Editing a nanobody against an aminoacyl-tRNA synthetase anticodon-binding domain

The target is an aminoacyl-tRNA synthetase class I anticodon-binding domain-containing protein from Actinomycetes.

Target sequence: MAEFTQACVPWLTGPFPTEEERAERGYGITPPPWDADRYDPAVFAQVAELVQTRIAVLSEVPSYVDFLFTDEPVIDEASWAKASKDAGILPDVIAALRELPSWDTESLKNTVVTVGEAHGLKLGKAQAPVRVAVTGRSVGLPLFESLEVLGRERTLRRLVRLSPDAA

Starting nanobody, numbered sequentially along the chain: EVQLVESGGGVVQPGGSLRLSCVASRIDVDDYDMAWYRQTPGNQRDWLATIDDDDKLYYADSVKGRFTVSRDNAKNTVYLQMNSLRPEDTALYYCRDLQDGYWGQGTLVTVSS

Every structure and outcome here is a computed prediction, with no confirmation by experiment.

We begin with Q99→F in the binder's CDR3 loop, where Q99 uses its backbone to hydrogen-bond to target R131 and G140. Does this edit improve recognition of the target?

Result: Yes, predicted recognition improves, and the edit is carried forward. F99 keeps both bonds and also rests against target G124. Glycine has no side chain, so it probably leaves a surface that a flat ring can cover.

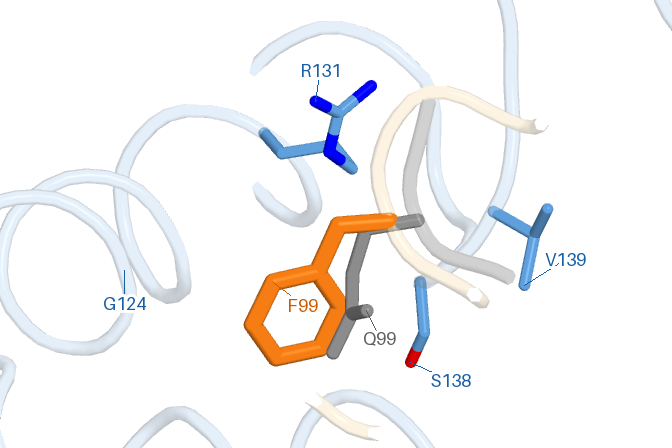
Q99→F, with the old side chain gray, the new one orange, and target G124, R131, S138 and V139 blue. Dashes in these pictures mark polar contacts in a single prediction; only those that persist from model to model count as bonds in the text.

Binder Y32, in CDR1, also lies against target G124 and hydrogen-bonds to Q127. Would Y32→Q/F99→L, replacing both rings, strengthen the binder's grip?

Result: No, the modelled grip is far weaker. Q32 finds no lasting contact, although L99 touches target G124, Q127 and R131. This patch may prefer aromatic rings, but we cannot divide the blame between the edits.

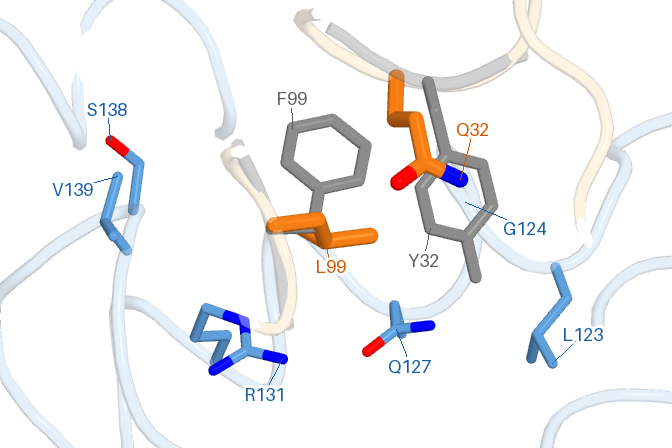
Y32→Q/F99→L near target G124, Q127 and R131.

Y32→W/D54→S enlarges the ring beside target G124 and Q127 and removes a CDR2 acid paired with target K85. In your view, is this a gain or a loss for binding?

Result: A predicted loss. W32 meets target K82, K125 and A128 instead, S54 has no stable partner, and binder D31 loses its bonds to K125. Either the added bulk or the missing charge could be responsible.

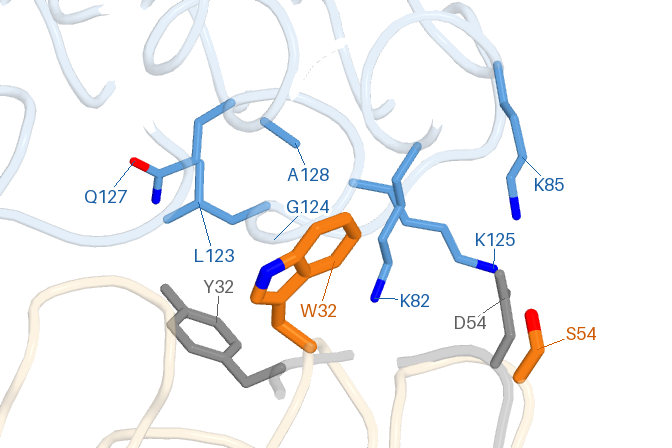
Y32→W/D54→S with target K82, K85, K125, Q127 and A128.

Binder Y102, in CDR3, leans on target R54 and P142. Does removing its side chain with Y102→G improve recognition?

Result: No, computed recognition is essentially unaffected, and the best design so far keeps Y102. G102 only grazes R54, and binder D100 loses its bond to the backbone of target L143. The ring apparently contributes little overall, despite its contacts.

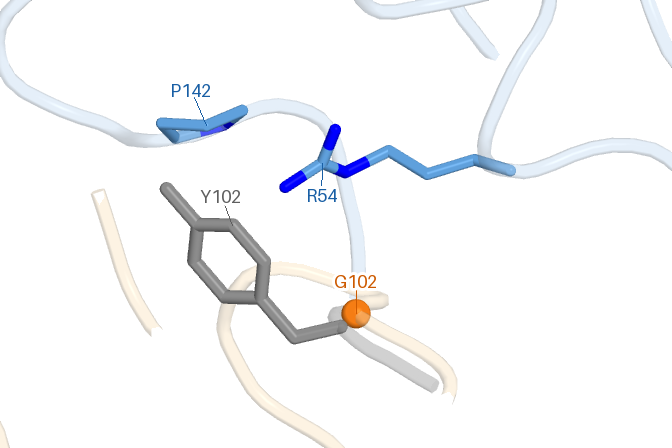
Y102→G beside target R54 and P142.

Binder D31 touches target K122 and G124, bonds to the backbone of G124 and K125, and forms a salt bridge with K125. Would D31→N/Y102→F, which neutralizes it and takes the hydroxyl from the ring on target R54 and P142, tighten the grip?

Result: No, predicted binding is far weaker. The binder cannot be placed reliably, so there are no new contacts to explain this. Since position 102 tolerates glycine, suspicion falls on D31→N, though that edit is not isolated.

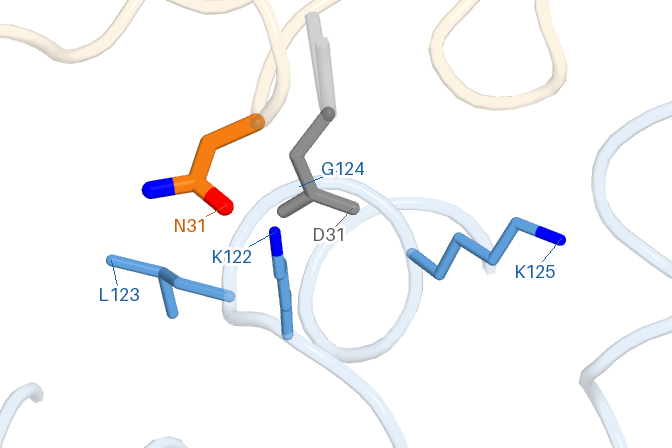
D31→N with target K122, L123, G124 and K125.

Binder D100 forms a salt bridge with target R131, sits against P142 and bonds to the backbone of L143, while its own backbone bonds to R54. Would you call D100→N a gain or a loss?

Result: A loss, as modelled. Of those contacts, N100 retains only the bond to R54. Asparagine is nearly the same size as aspartate, which suggests that this site needs the negative charge.

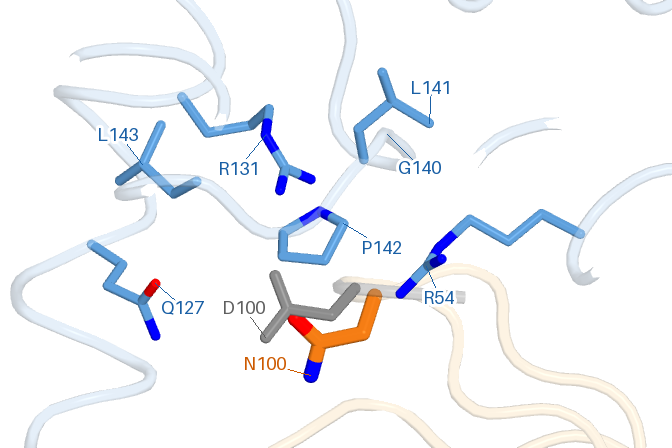
D100→N among target R54, R131, P142 and L143.

Binder D28 lies against target K122 and pairs with its charge, while binder D52 pairs with target K82. Does D28→W/D52→E give better recognition?

Result: No, predicted recognition worsens. E52 still reaches K82, but W28 settles on nothing, and binder D31 and D53 each lose a salt bridge. The larger side chains may disturb how neighboring acids meet the target's lysines.

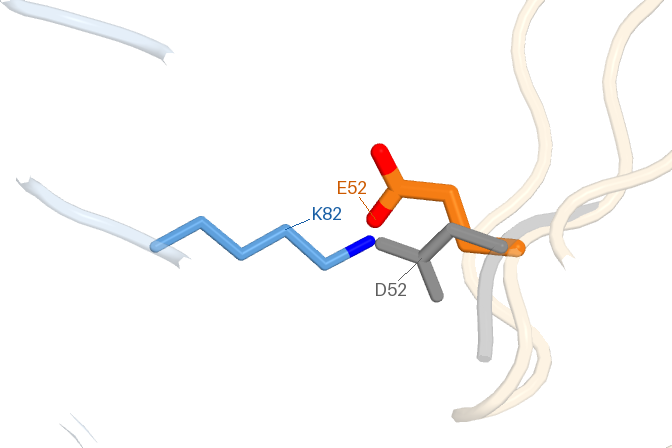
D52→E beside target K82.

Binder D30 also forms a salt bridge with target K122, and binder G101 just brushes target R54, V139 and G140. Would D30→W/G101→M strengthen the hold?

Result: No, the computed hold weakens. W30 rests on K122, and M101 fits against R54, V139 and G140, its backbone bonding to R54. However, binder positions 30, 31 and 33 all lose salt bridges, which plausibly outweighs the extra packing.

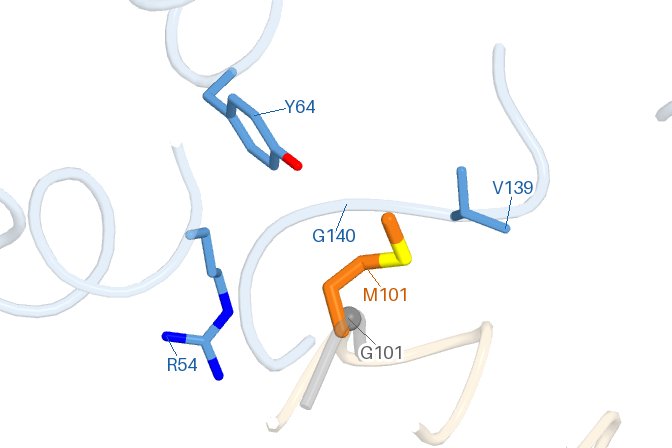
G101→M with target R54, Y64, V139 and G140.

Binder D53, in CDR2, pairs with target K82, K85 and K125. D53→I/D100→E makes it hydrophobic and lengthens the acid facing target R131. Is that a gain or a loss?

Result: A large predicted loss. I53 lies against K125, while binder D31 loses its bonds to that lysine. E100 keeps the R131 salt bridge but not the bond to target L143. The acid's length may matter, although either edit could contribute.

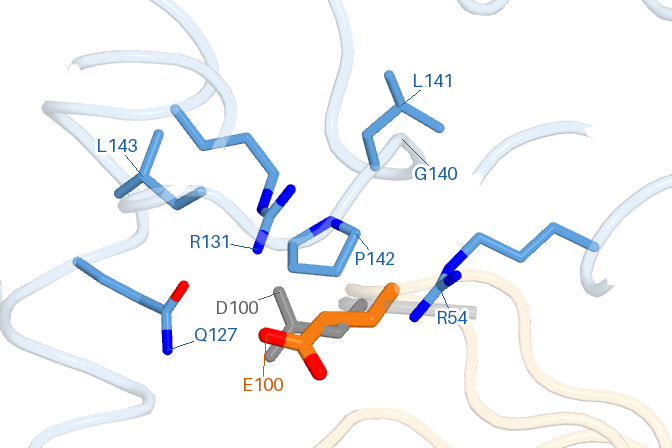
D100→E among target R54, R131, P142 and L143.

D28→T/G101→S removes an acid paired with target K122 and adds a small side chain where glycine skims target R54, V139 and G140. Does recognition improve?

Result: Yes, modelled recognition improves, and both edits join F99 in the best design so far. T28 hardly reaches K122, but S101 nestles against target R54 and Y64, hydrogen-bonding to both and to the backbone of G140. These bonds probably explain the gain, though serine is not tested alone.

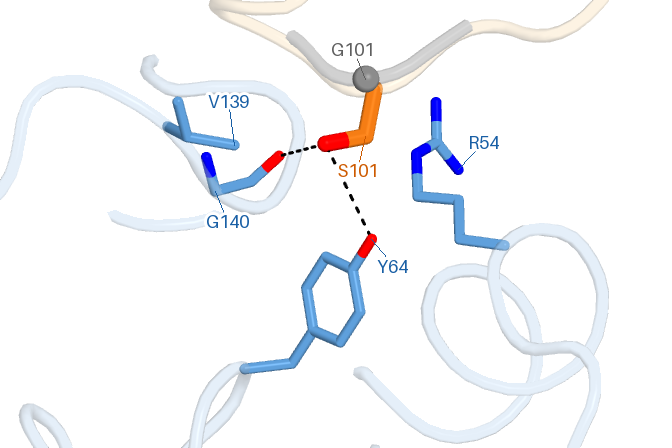
G101→S with target R54, Y64, V139 and G140.

Binder D53 now pairs with target K82 and K125, and binder D100 still pairs with target R131. Would neutralizing both with D53→L/D100→N strengthen the grip?

Result: No, the expected grip weakens. L53 contacts target G124 and K125, while N100 has a hydrogen bond to R131 in place of the salt bridge. Since D100→N also hurts by itself, it is the likelier cause.

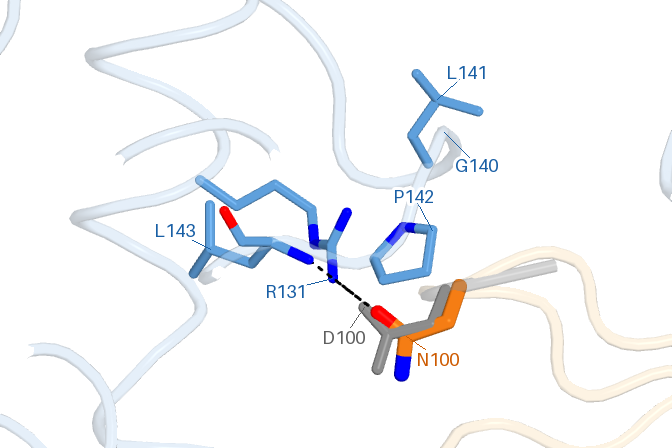
D100→N near target R131, P142 and L143.

D53→I/Y58→T replaces the same partner of target K82 and K125, along with a CDR2 tyrosine that has no regular contact with the target. Do you expect a gain or a loss?

Result: A predicted gain, and both edits are kept. I53 covers target G124 and K125, T58 stays off the interface, and binder framework residue R45 gains a salt bridge with target E60. Isoleucine may suit the glycine and the lysine's hydrocarbon stem, though T58 could help indirectly. This also casts suspicion on E100 in the earlier I53 variant.

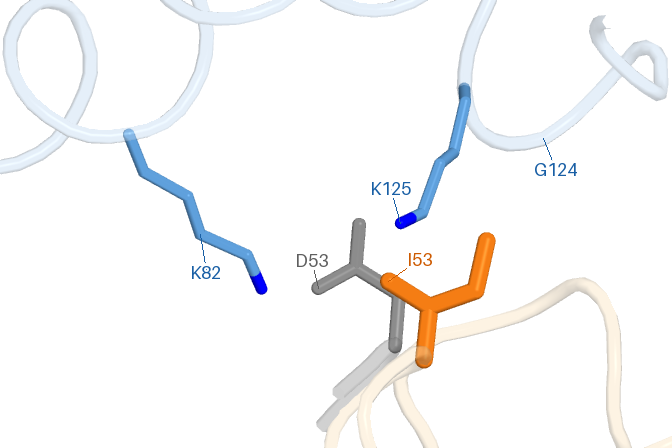
D53→I beside target K82, G124 and K125.

Binder R96 hydrogen-bonds to target Y64, and binder D100 engages target R54, R131, P142 and L143. Does R96→Y/D100→T confer better recognition?

Result: No, predicted recognition is far worse, and no dependable bound arrangement emerges. Harm from losing the acid at 100 would fit the earlier variants, but the share due to Y96 is unknown.

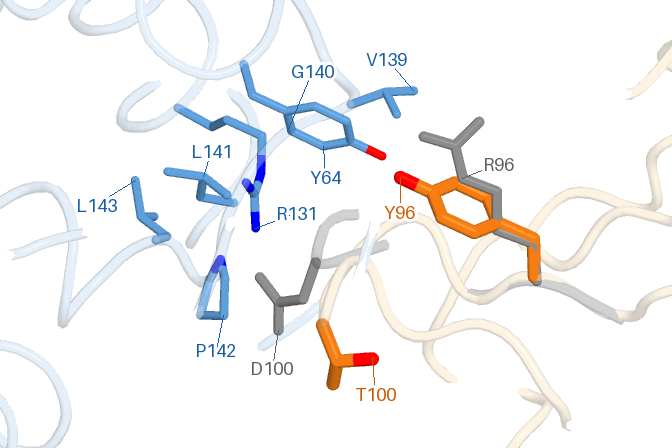
R96→Y/D100→T laid onto the earlier design's pose, with target Y64, R131, P142 and L143.

Binder S101 sits against target R54 and Y64 and bonds to the backbone of G140. Would S101→D, putting an acid near that arginine, strengthen binding?

Result: No, computed binding weakens. D101 bonds to Y64 and touches target V139, but it loses the G140 bond and forms no salt bridge with R54. Binder R45 also lets go of target R54 and A56. A partly buried charge without a partner is a plausible cost.

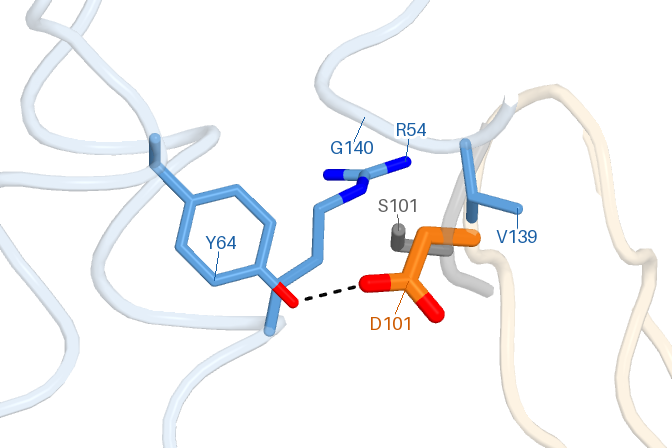
S101→D among target R54, Y64, V139 and G140.

I53→L/S101→D combines that replacement of the serine with a change in branching for the side chain on target G124 and K125. Is the pair a gain or a loss?

Result: A modelled loss against the best design so far. L53 touches the same residues as isoleucine, and D101 again lacks the bond to target G140. Leucine evidently does not rescue the aspartate, and its own effect remains unclear.

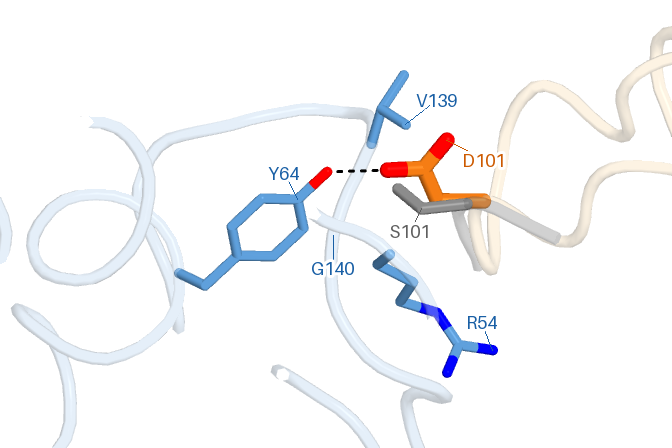
S101→D with target R54, Y64, V139 and G140.

Binder D31 now rests on target K122 and bonds to the backbone of G124, while binder R96 bonds to target Y64. Does D31→N/R96→M improve recognition?

Result: No, expected recognition worsens. N31 keeps those contacts and adds a bond to the backbone of target L123. M96, however, has no settled partner, and binder R45 loses its links to target R54, A56 and E60. The damage may lie on that side of the interface, though neither edit is isolated.

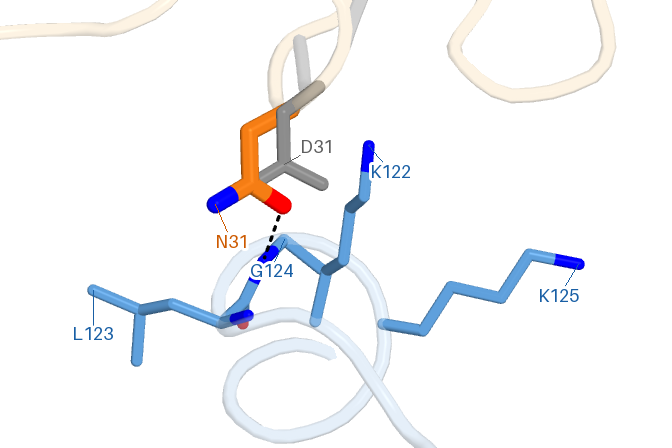
D31→N beside target K122, L123, G124 and K125.

Binder D54 now forms a salt bridge with target K125, and binder S101 still contacts target R54, Y64 and G140. Would D54→W/S101→E give a firmer grip?

Result: No, the predicted grip is much weaker. W54 lies on K125 without the charge pairing. E101 bonds to Y64 but gives up serine's bonds to target R54 and G140. An acid again seems ill suited to position 101, and the lost salt bridge may add to the cost.

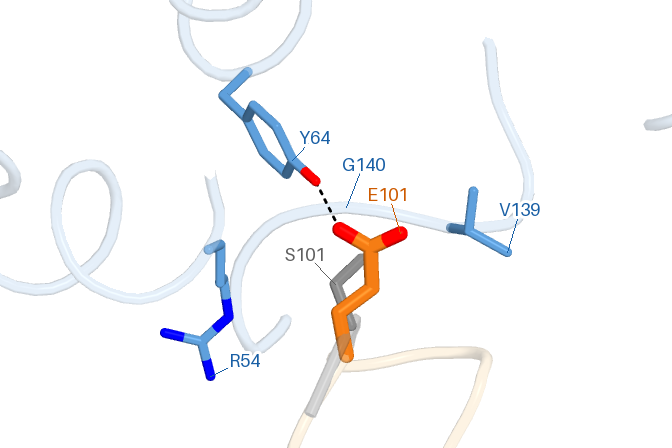
S101→E among target R54, Y64, V139 and G140.

Binder I53 covers target G124 and K125, and binder F99 covers target G124 and Q127. In your view, is restoring the starting residues with I53→D/F99→Q a gain or a loss?

Result: A computed loss. D53 recovers salt bridges with target K82 and K125, and Q99 keeps the backbone bonds, but the ring's packing disappears, as does the bridge from binder R45 to target E60. This fits the earlier benefit of F99 alone, without settling the effect of position 53.

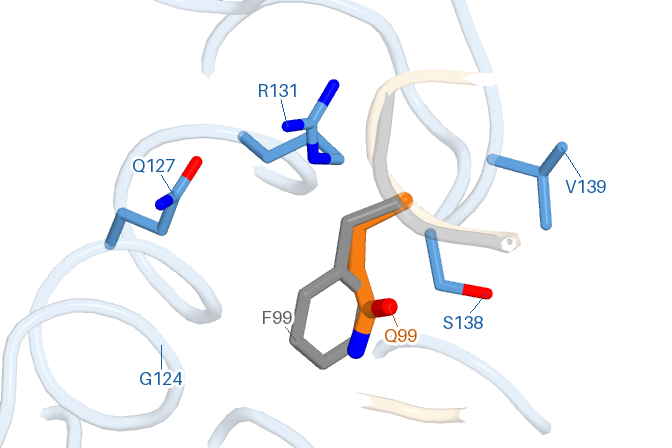
F99→Q near target G124, Q127 and R131.

The best design overall carries D28→T/D53→I/Y58→T/Q99→F/G101→S. It is predicted to bind far better than the starting nanobody, and its interface is modelled with confidence.

Final sequence: EVQLVESGGGVVQPGGSLRLSCVASRITVDDYDMAWYRQTPGNQRDWLATIDIDDKLTYADSVKGRFTVSRDNAKNTVYLQMNSLRPEDTALYYCRDLFDSYWGQGTLVTVSS

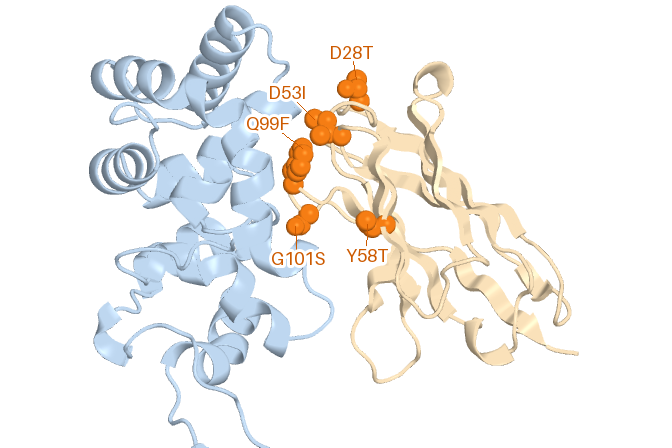
The whole final complex, with the target pale blue, the binder pale orange, and side chains that differ from the start as orange spheres.

So what does this target want from a binder? In CDR3, the predictions favor phenylalanine at 99 against target G124 and Q127, and aspartate at 100 to meet target R131 and the backbone of L143. Single edits support both choices. They also favor serine at 101, a small, neutral hydrogen-bonding residue that fits among target R54, Y64 and G140. The ring at binder position 102 appears dispensable.

With less certainty, because the evidence comes from paired edits, the predictions favor tyrosine at 32, hydrophobic isoleucine at 53 and arginine at 96. Binder acids at 30, 33, 52 and 54 pair with target K122, K82 and K125, and binder D31 holds the backbone of target G124. The binder's framework residues Q44, R45 and W103 extend the interface along the target from R54 to E60, although no edit tests them directly.

The predictions disfavor removing the charge at 100 and placing an acid at 101. More tentatively, they argue against lengthening the acid at 100, giving up the rings at 32 and 99 together, or trading the lysine-facing acids for bulky tryptophan.